Engineer: How does a nanobody hold a patch where acidic and basic side chains sit close together, with aromatic and greasy surface between them? Each charge it brings can meet a partner or a rival. The target is the DUF1284 domain-containing protein from a Nitrospirota bacterium.

Target sequence: MIKLRGHHLVCLHFFSGESFSEEFISNLRDIKKRANEGETINTGYQADDICKMCVYLKNKKCLYSENADIEIMNMDKTAMALLELKQNTNLKWQKISARLPSMFKDWYIKYCVECDWLNICRKNKEFLKLIAAF

Starting nanobody, the first incumbent: QVQLQESGGGLVQPGGSLRLSCAASGLTSSRYRMSWYRQAPGKERELVATTGSKGGYAQYADSVKGRFTISRDNAKNTVSLQMNSLKPEDTAVYYCNLESVEDDELYIYWGQGTQVTVSS

Predicted complex (target, then binder):
Amino acid sequence: MIKLRGHHLVCLHFFSGESFSEEFISNLRDIKKRANEGETINTGYQADDICKMCVYLKNKKCLYSENADIEIMNMDKTAMALLELKQNTNLKWQKISARLPSMFKDWYIKYCVECDWLNICRKNKEFLKLIAAF
Amino acid sequence: QVQLQESGGGLVQPGGSLRLSCAASGLTSSRYRMSWYRQAPGKERELVATTGSKGGYAQYADSVKGRFTISRDNAKNTVSLQMNSLKPEDTAVYYCNLESVEDDELYIYWGQGTQVTVSS
Repeated sequence: MIKLRGHHLVCLHFFSGESFSEEFISNLRDIKKRANEGETINTGYQADDICKMCVYLKNKKCLYSENADIEIMNMDKTAMALLELKQNTNLKWQKISARLPSMFKDWYIKYCVECDWLNICRKNKEFLKLIAAF
Repeated sequence: QVQLQESGGGLVQPGGSLRLSCAASGLTSSRYRMSWYRQAPGKERELVATTGSKGGYAQYADSVKGRFTISRDNAKNTVSLQMNSLKPEDTAVYYCNLESVEDDELYIYWGQGTQVTVSS
């Protein structure tokens, strides 16, 4: 079972991990492969299986910036609301993917415009397809 | 109402440097992204560099990494592109791009472009 926090349910469709450590990228690829192969996703609001290999994770909190942990928890809540999911829900990755078109414009406006990693996601073909429909 | 003004283009020899600047006027939102794109003759417009408003993390096209640096002055709503070690392949019209969010709507603005020519 793969544990993913709210904003990872959206962003991991597009994020390659470019600019992160080889250990982070390797873990990300493994999780994405397992998700695509049908392993169950469990939803939440806390540091997850992606976060555990992230350099910014300290004492169960994201330290990317001064207020990052609060900001990404708010992102998680917004993602879950837009995807119409509750915490501790078990589902398949493909079901999450199918919900993206109906919510992605709102997500992009709220978070992607100012995101430090937008250019990485912009290399992803599905990302480009979603924003072209705007 | 929002307008983008690019400056700093010109003719330079290979190995030389240029600094492009773009100022946004009429901007009322604090939620925006500024980027540089370029378009060479016969090619599609491509992203060169972009920077987010938080943390200052910059992203670059692979072809310019290590040579170009994007920087942003939020007080002046200005973005700059320092271009070092210029190559003939960098010859293009460079466009400033602004994506702004106002009242939960996305607005996209383009400058008129500034020519950069790298030639001996």

Analyst: Every structure and every binding outcome here is a computation; none comes from an experiment. Both chains are numbered sequentially from the first residue shown.

Engineer: Start with R33D + S53A, in CDR1 and CDR2. Is that a neutral change as far as binding goes?

Analyst: No, it's predicted to be strongly detrimental, so the incumbent stays. The binder's Arg33 side chain hydrogen-bonds to the target backbone at Val113 and Cys115 and packs on Val113 and Leu118, while Ser53 hydrogen-bonds to Glu114. The candidate has no reliable predicted interface to compare. Aspartate is shorter and oppositely charged, so it probably can't stand in for arginine, but the pair hides each edit's share.

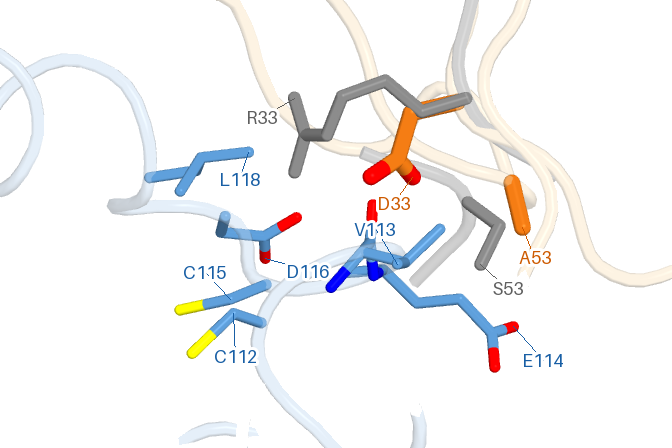
R33D and S53A near target residues Val113, Cys115 and Glu114, with the old side chains gray, the new ones orange and the target's blue, laid onto the earlier design's pose. Only one of the repeated predictions is pictured each time, with dashes for its possible hydrogen bonds; the discussion ignores those that don't recur across predictions.

Engineer: Next, R31L + Y57W, again CDR1 and CDR2. Does it reduce the binder's affinity for the target?

Analyst: Yes, the predictions say it reduces it greatly, and the incumbent holds. Arg31 forms a salt bridge with the target's Glu114 and reaches the backbone of Ile109 and Lys110. Tyr57 hydrogen-bonds to Ser19 and packs on Asp116 and Trp117. The new contacts can't be read with confidence. Leucine can't answer Glu114's charge, which may contribute; tryptophan's part is unknown.

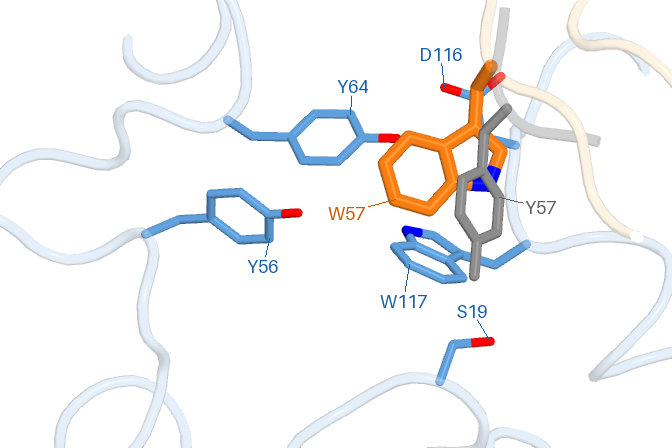
Y57W beside target residues Ser19, Asp116 and Trp117.

Engineer: What about R31G + S53K at those loops? Is this variant a weaker or stronger partner for the target?

Analyst: Stronger, it appears, and by a large predicted margin; it becomes the incumbent. Gly31 gives up Arg31's salt bridge and hydrogen bonds and now only grazes Val113 and Glu114. Lys53 packs on Glu114, and its backbone hydrogen-bonds to that residue's backbone. Perhaps the lysine restores a positive charge beside Glu114 from a different loop. The edits came together, so neither earns the credit alone.

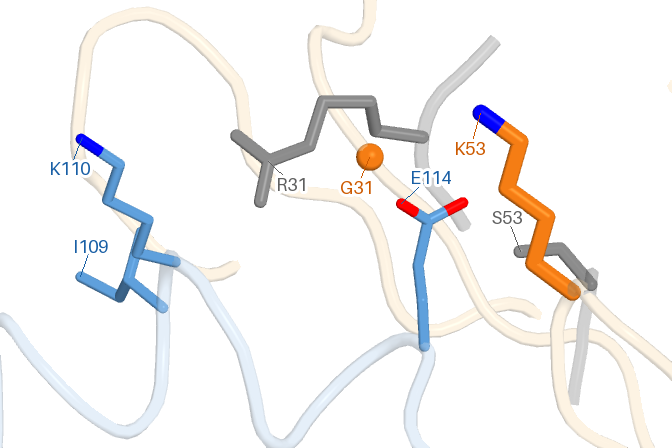
R31G and S53K around target residues Ile109, Lys110 and Glu114.

Engineer: Now Y57T + D104N, in CDR2 and CDR3. Is it neutral for binding?

Analyst: No, it's predicted to be detrimental, plainly though not drastically. The incumbent remains. Tyr57 packs on the target's Ser19, Trp117 and Ile120; Thr57 keeps only Trp117. The binder's Gln59 also loses hydrogen bonds to the backbone of Asn119 and Ile120. Residue 104 makes only slight contact with Ile109 either way. The lost contacts may matter, but the pair doesn't show which edit is responsible.

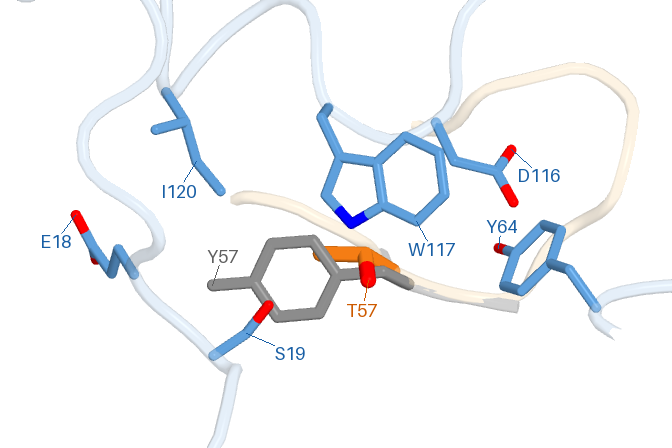
Y57T near target residues Ser19, Trp117 and Ile120.

Engineer: Then G56I + I108V, also split between CDR2 and CDR3. Does it reduce affinity?

Analyst: No, it's predicted to raise it, and this candidate is carried forward. Gly56 offers only a backbone hydrogen bond to the target's Asp116. Ile56 keeps that bond and adds packing on Tyr64 and Ser65, a likely benefit of putting a greasy side chain where there was none. Residue 108 has no steady target contact before or after, so its contribution remains unclear.

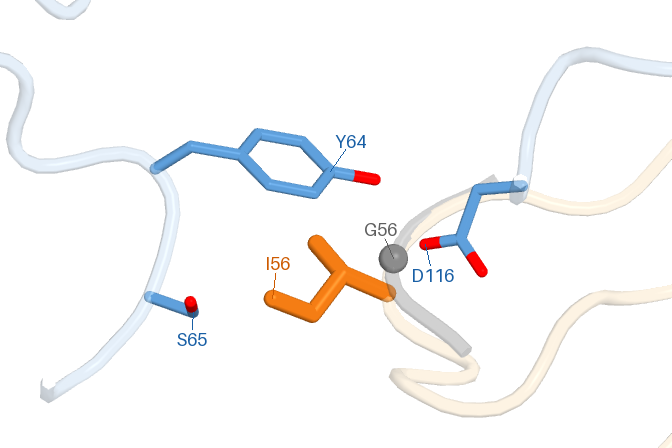
G56I beside target residues Tyr64, Ser65 and Asp116.

Engineer: With Ile56 in place, consider T51N + I56S, both in CDR2. Weaker or stronger?

Analyst: Much weaker, by prediction, so the incumbent is unchanged. Ser56 keeps the backbone hydrogen bond to Asp116 but loses the packing on Tyr64 and Ser65. Thr51 had only a slight touch on Asp116, and Asn51 has no steady contact. Serine is smaller and more polar than isoleucine, which may explain part of the drop.

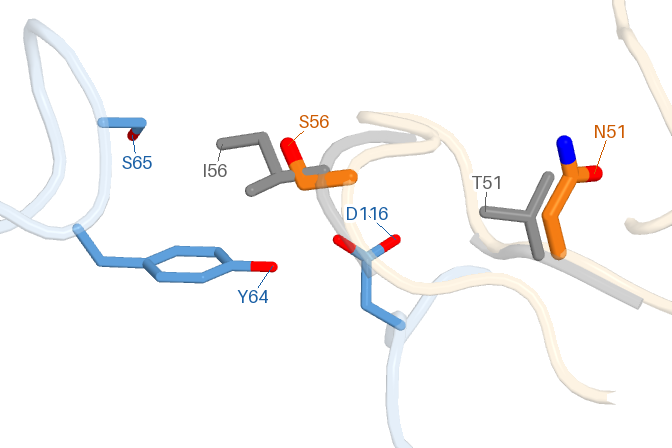
I56S and T51N near target residues Tyr64, Ser65 and Asp116.

Engineer: G31S + K53Q changes both residues facing Glu114. Is that neutral?

Analyst: No, it's predicted to be highly detrimental, and the incumbent stands. Yet Ser31 gains a hydrogen bond to Glu114, and Gln53 keeps lysine's packing and backbone bond there. What disappears includes the salt bridge from the binder's Arg72 to Glu114 and a backbone hydrogen bond from Tyr32. Glutamine carries no positive charge to set against Glu114, a plausible factor, though the edits aren't separated.

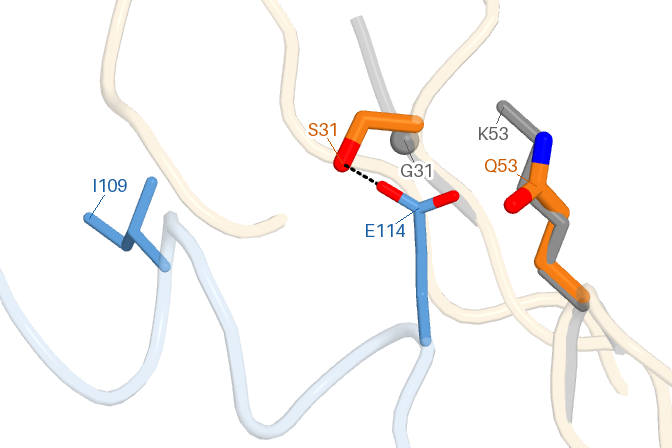
K53Q and G31S facing target residues Ile109 and Glu114.

Engineer: Try a single edit, G52Q, in CDR2. Does it lower affinity?

Analyst: Yes, the predicted loss is large, and the incumbent stays in place. Gly52 hydrogen-bonds through its backbone to the target's Asp116. With glutamine, the complex is no longer predicted confidently. The long side chain may simply not fit where glycine has none, and here no second edit confuses the picture.

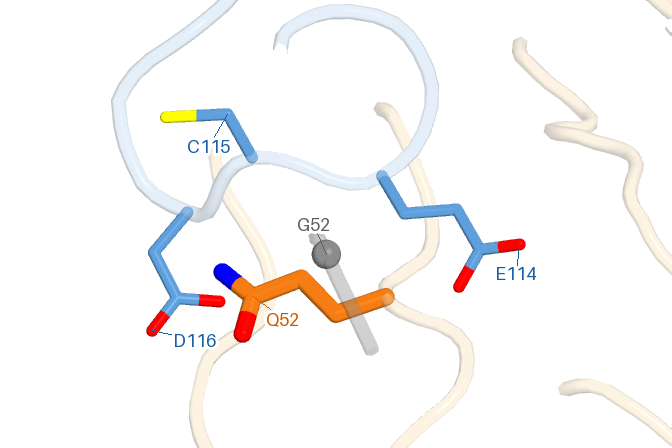
G52Q near target residues Glu114, Cys115 and Asp116.

Engineer: Y57T returns, this time alone. Is the variant a weaker or stronger partner?

Analyst: Stronger, it appears from the predictions, and it takes over as the incumbent. Tyr57 packs on Ser19, Asp116 and Trp117. Thr57 keeps Trp117, and its side chain hydrogen-bonds to the target's Tyr64 while its backbone bonds to Tyr64 and Asp116. A small polar group may repay the lost packing here. Earlier, the same edit came with D104N and without Ile56; either difference could explain the reversal.

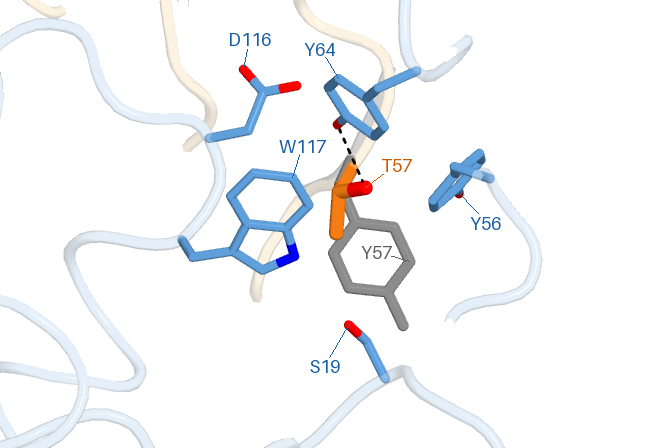
Y57T beside target residues Ser19, Tyr64, Asp116 and Trp117.

Engineer: Does K53S + T57Y, which restores two starting residues in CDR2, make no difference?

Analyst: It does: the predicted effect is strongly detrimental, and the candidate is dropped. Tyr57 regains broad packing on Ser19, Asp116, Trp117 and Ile120, but the side-chain hydrogen bond to Tyr64 goes. Ser53 hydrogen-bonds to Glu114 yet brings no positive charge, and Arg72's salt bridge to Glu114 is lost too. Weaker charge pairing there is a reasonable suspect, though the pair leaves it unproven.

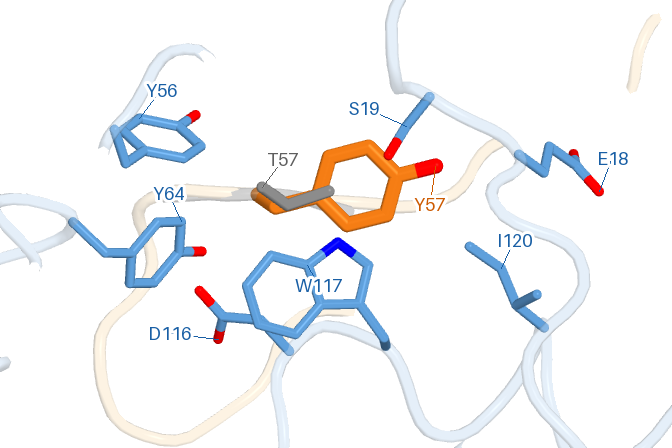
T57Y among target residues Ser19, Tyr64, Asp116, Trp117 and Ile120.

Engineer: Turn to S30L + E99R, in CDR1 and CDR3. Does that reduce affinity?

Analyst: Yes, greatly, according to the predictions, so nothing is carried forward. Glu99 forms a salt bridge with the target's Arg122, while Ser30 has only a marginal contact with Glu114. No dependable interface is predicted for the candidate. Arg99 would set like charge against Arg122, a likely problem, but the leucine's share can't be excluded.

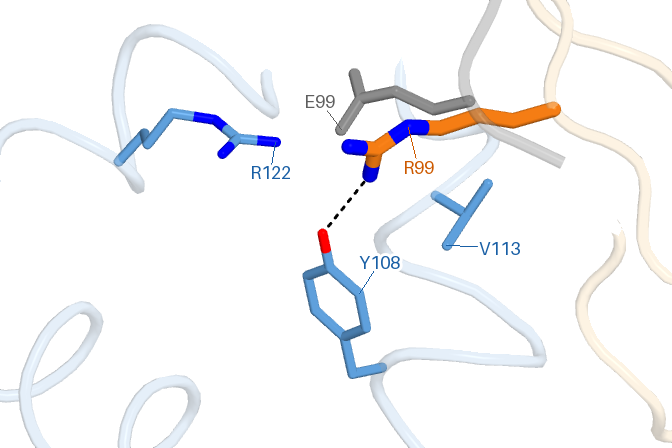
E99R facing target residues Tyr108, Val113 and Arg122.

Engineer: What if I56G is made by itself? Weaker or stronger?

Analyst: Far weaker, by prediction, and the incumbent keeps its place. Gly56 retains the backbone hydrogen bond to Asp116 but loses isoleucine's packing on Tyr64 and Ser65. Next to it, Thr57 loses its hydrogen bonds to Tyr64. As a single edit, this is the clearest sign so far that the greasy side chain at 56 matters.

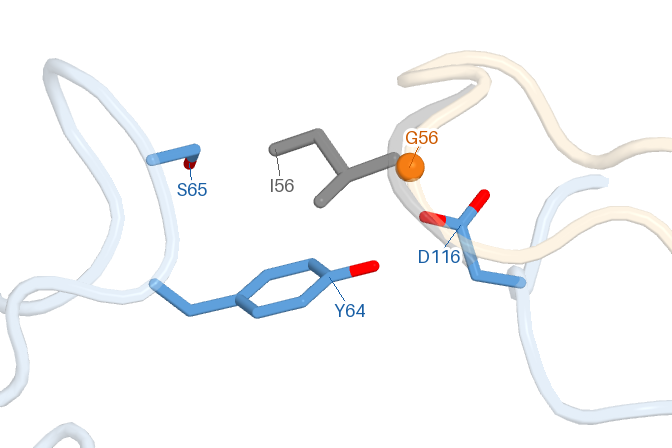
I56G near target residues Tyr64, Ser65 and Asp116.

Engineer: Add a CDR3 edit to that: I56G + D104N. Is it neutral against the incumbent?

Analyst: No, it's again predicted to be severely detrimental, and the incumbent survives. The packing on Tyr64 and Ser65 is lost as before, and Thr57's backbone bonds to Tyr64 and Asp116 go as well. Residue 104 grazes the target in both versions. I56G alone is enough to account for a large loss, so D104N's own effect stays hidden.

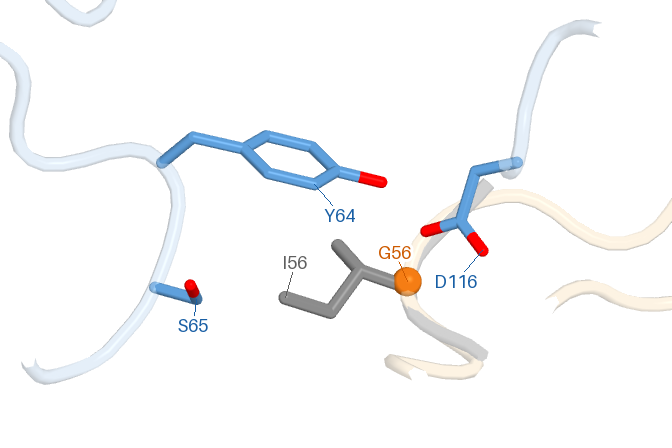
I56G beside target residues Tyr64, Ser65 and Asp116, from the candidate that also carries D104N.

Engineer: G31M + Y32R puts a new charge in CDR1. Does it reduce affinity?

Analyst: Yes, by a wide predicted margin, so the candidate is set aside. Arg32 looks good locally: it forms a salt bridge with Glu114, packs on Val113 and reaches Ile109's backbone. But Tyr32's backbone bond to Glu114 and Arg72's salt bridge to the same residue vanish, and Met31 has no steady contact. The new positive charge may replace an existing one rather than add to it.

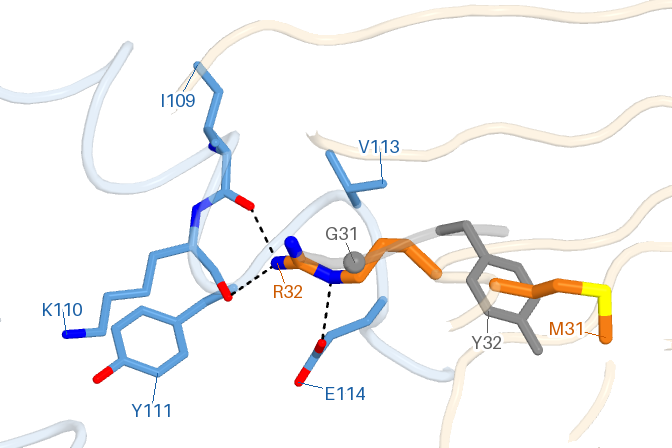
Y32R and G31M near target residues Ile109, Val113 and Glu114.

Engineer: And Y32I + R33Y, still in CDR1: weaker or stronger?

Analyst: Much weaker, it appears from the predictions, and the incumbent is retained. Tyr32 contributes a backbone hydrogen bond to Glu114. Arg33 bonds to the backbone of Val113 and Cys115 and packs on Val113 and Leu118, despite like charge from Arg122 nearby. The replacement contacts aren't predicted reliably. Tyrosine has fewer hydrogen-bonding groups than arginine, one possible reason among others.

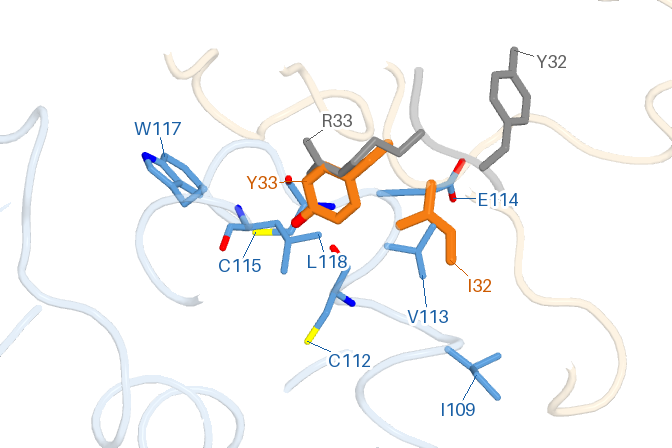
R33Y and Y32I near target residues Val113, Glu114, Cys115 and Leu118, laid onto the earlier design's pose.

Engineer: K53S + I56P changes two CDR2 contacts at once. Is it neutral?

Analyst: No, it's predicted to be highly detrimental, and the incumbent is kept. Lys53 packs on Glu114; Ile56 packs on Tyr64 and Ser65 and hydrogen-bonds through its backbone to Asp116. The candidate's own interface can't be read confidently. Losing lysine's charge could hurt, as could losing isoleucine's bulk, and the pair doesn't divide the blame.

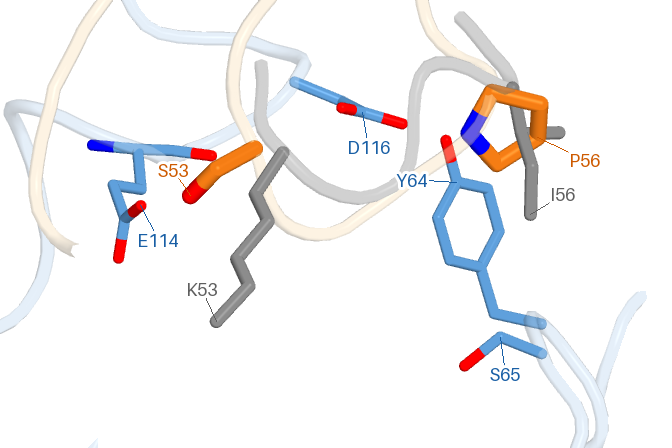
I56P and K53S near target residues Tyr64, Ser65, Glu114 and Asp116, laid onto the earlier design's pose.

Engineer: Which design finishes best?

Analyst: The one set by Y57T alone. It carries R31G, S53K, G56I, I108V and Y57T, and is predicted to bind far better than the starting nanobody.

Final sequence: QVQLQESGGGLVQPGGSLRLSCAASGLTSSGYRMSWYRQAPGKERELVATTGKKGITAQYADSVKGRFTISRDNAKNTVSLQMNSLKPEDTAVYYCNLESVEDDELYVYWGQGTQVTVSS

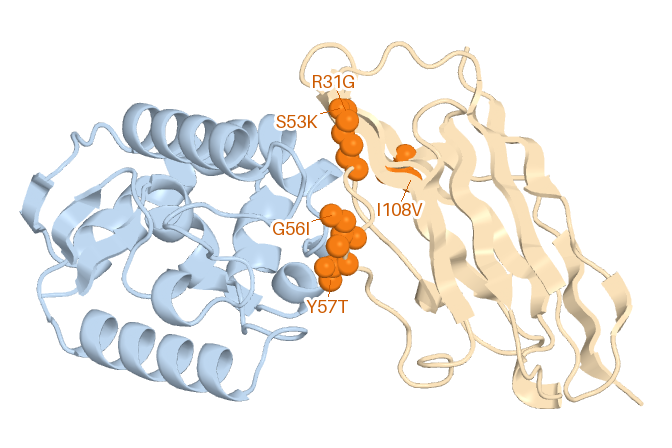
The whole final complex, with the target pale blue, the binder pale orange and the side chains that differ from the start shown as orange spheres.

Engineer: So what does this target want from a binder?

Analyst: The predictions favor a CDR2 that does most of the work. Position 56 wants a greasy side chain against Tyr64 and Ser65; glycine alone fails there, and serine and proline fail in pairs. Position 52 favors glycine over glutamine. Position 57 favors small, polar threonine once Ile56 is present, though its earlier failure beside D104N keeps that advice conditional.

Near Glu114, the predictions favor positive charge: lysine at 53, with Arg72 in support. Serine and glutamine at 53 appear only in losing pairs once lysine is in, so that lesson is likely rather than isolated. Glycine at 31 looks suitable, but it arrived together with Lys53. Keep Arg33 for the backbone of Val113 and Cys115, and Glu99 opposite Arg122; their replacements also failed only in pairs. Val101 and Leu106 supply greasy contacts in CDR3, but neither has been varied.

Avoid placing like charge against Arg122, adding bulk at Gly52, or judging an edit by one new contact: Arg32 gains a salt bridge and the candidate still falls far behind.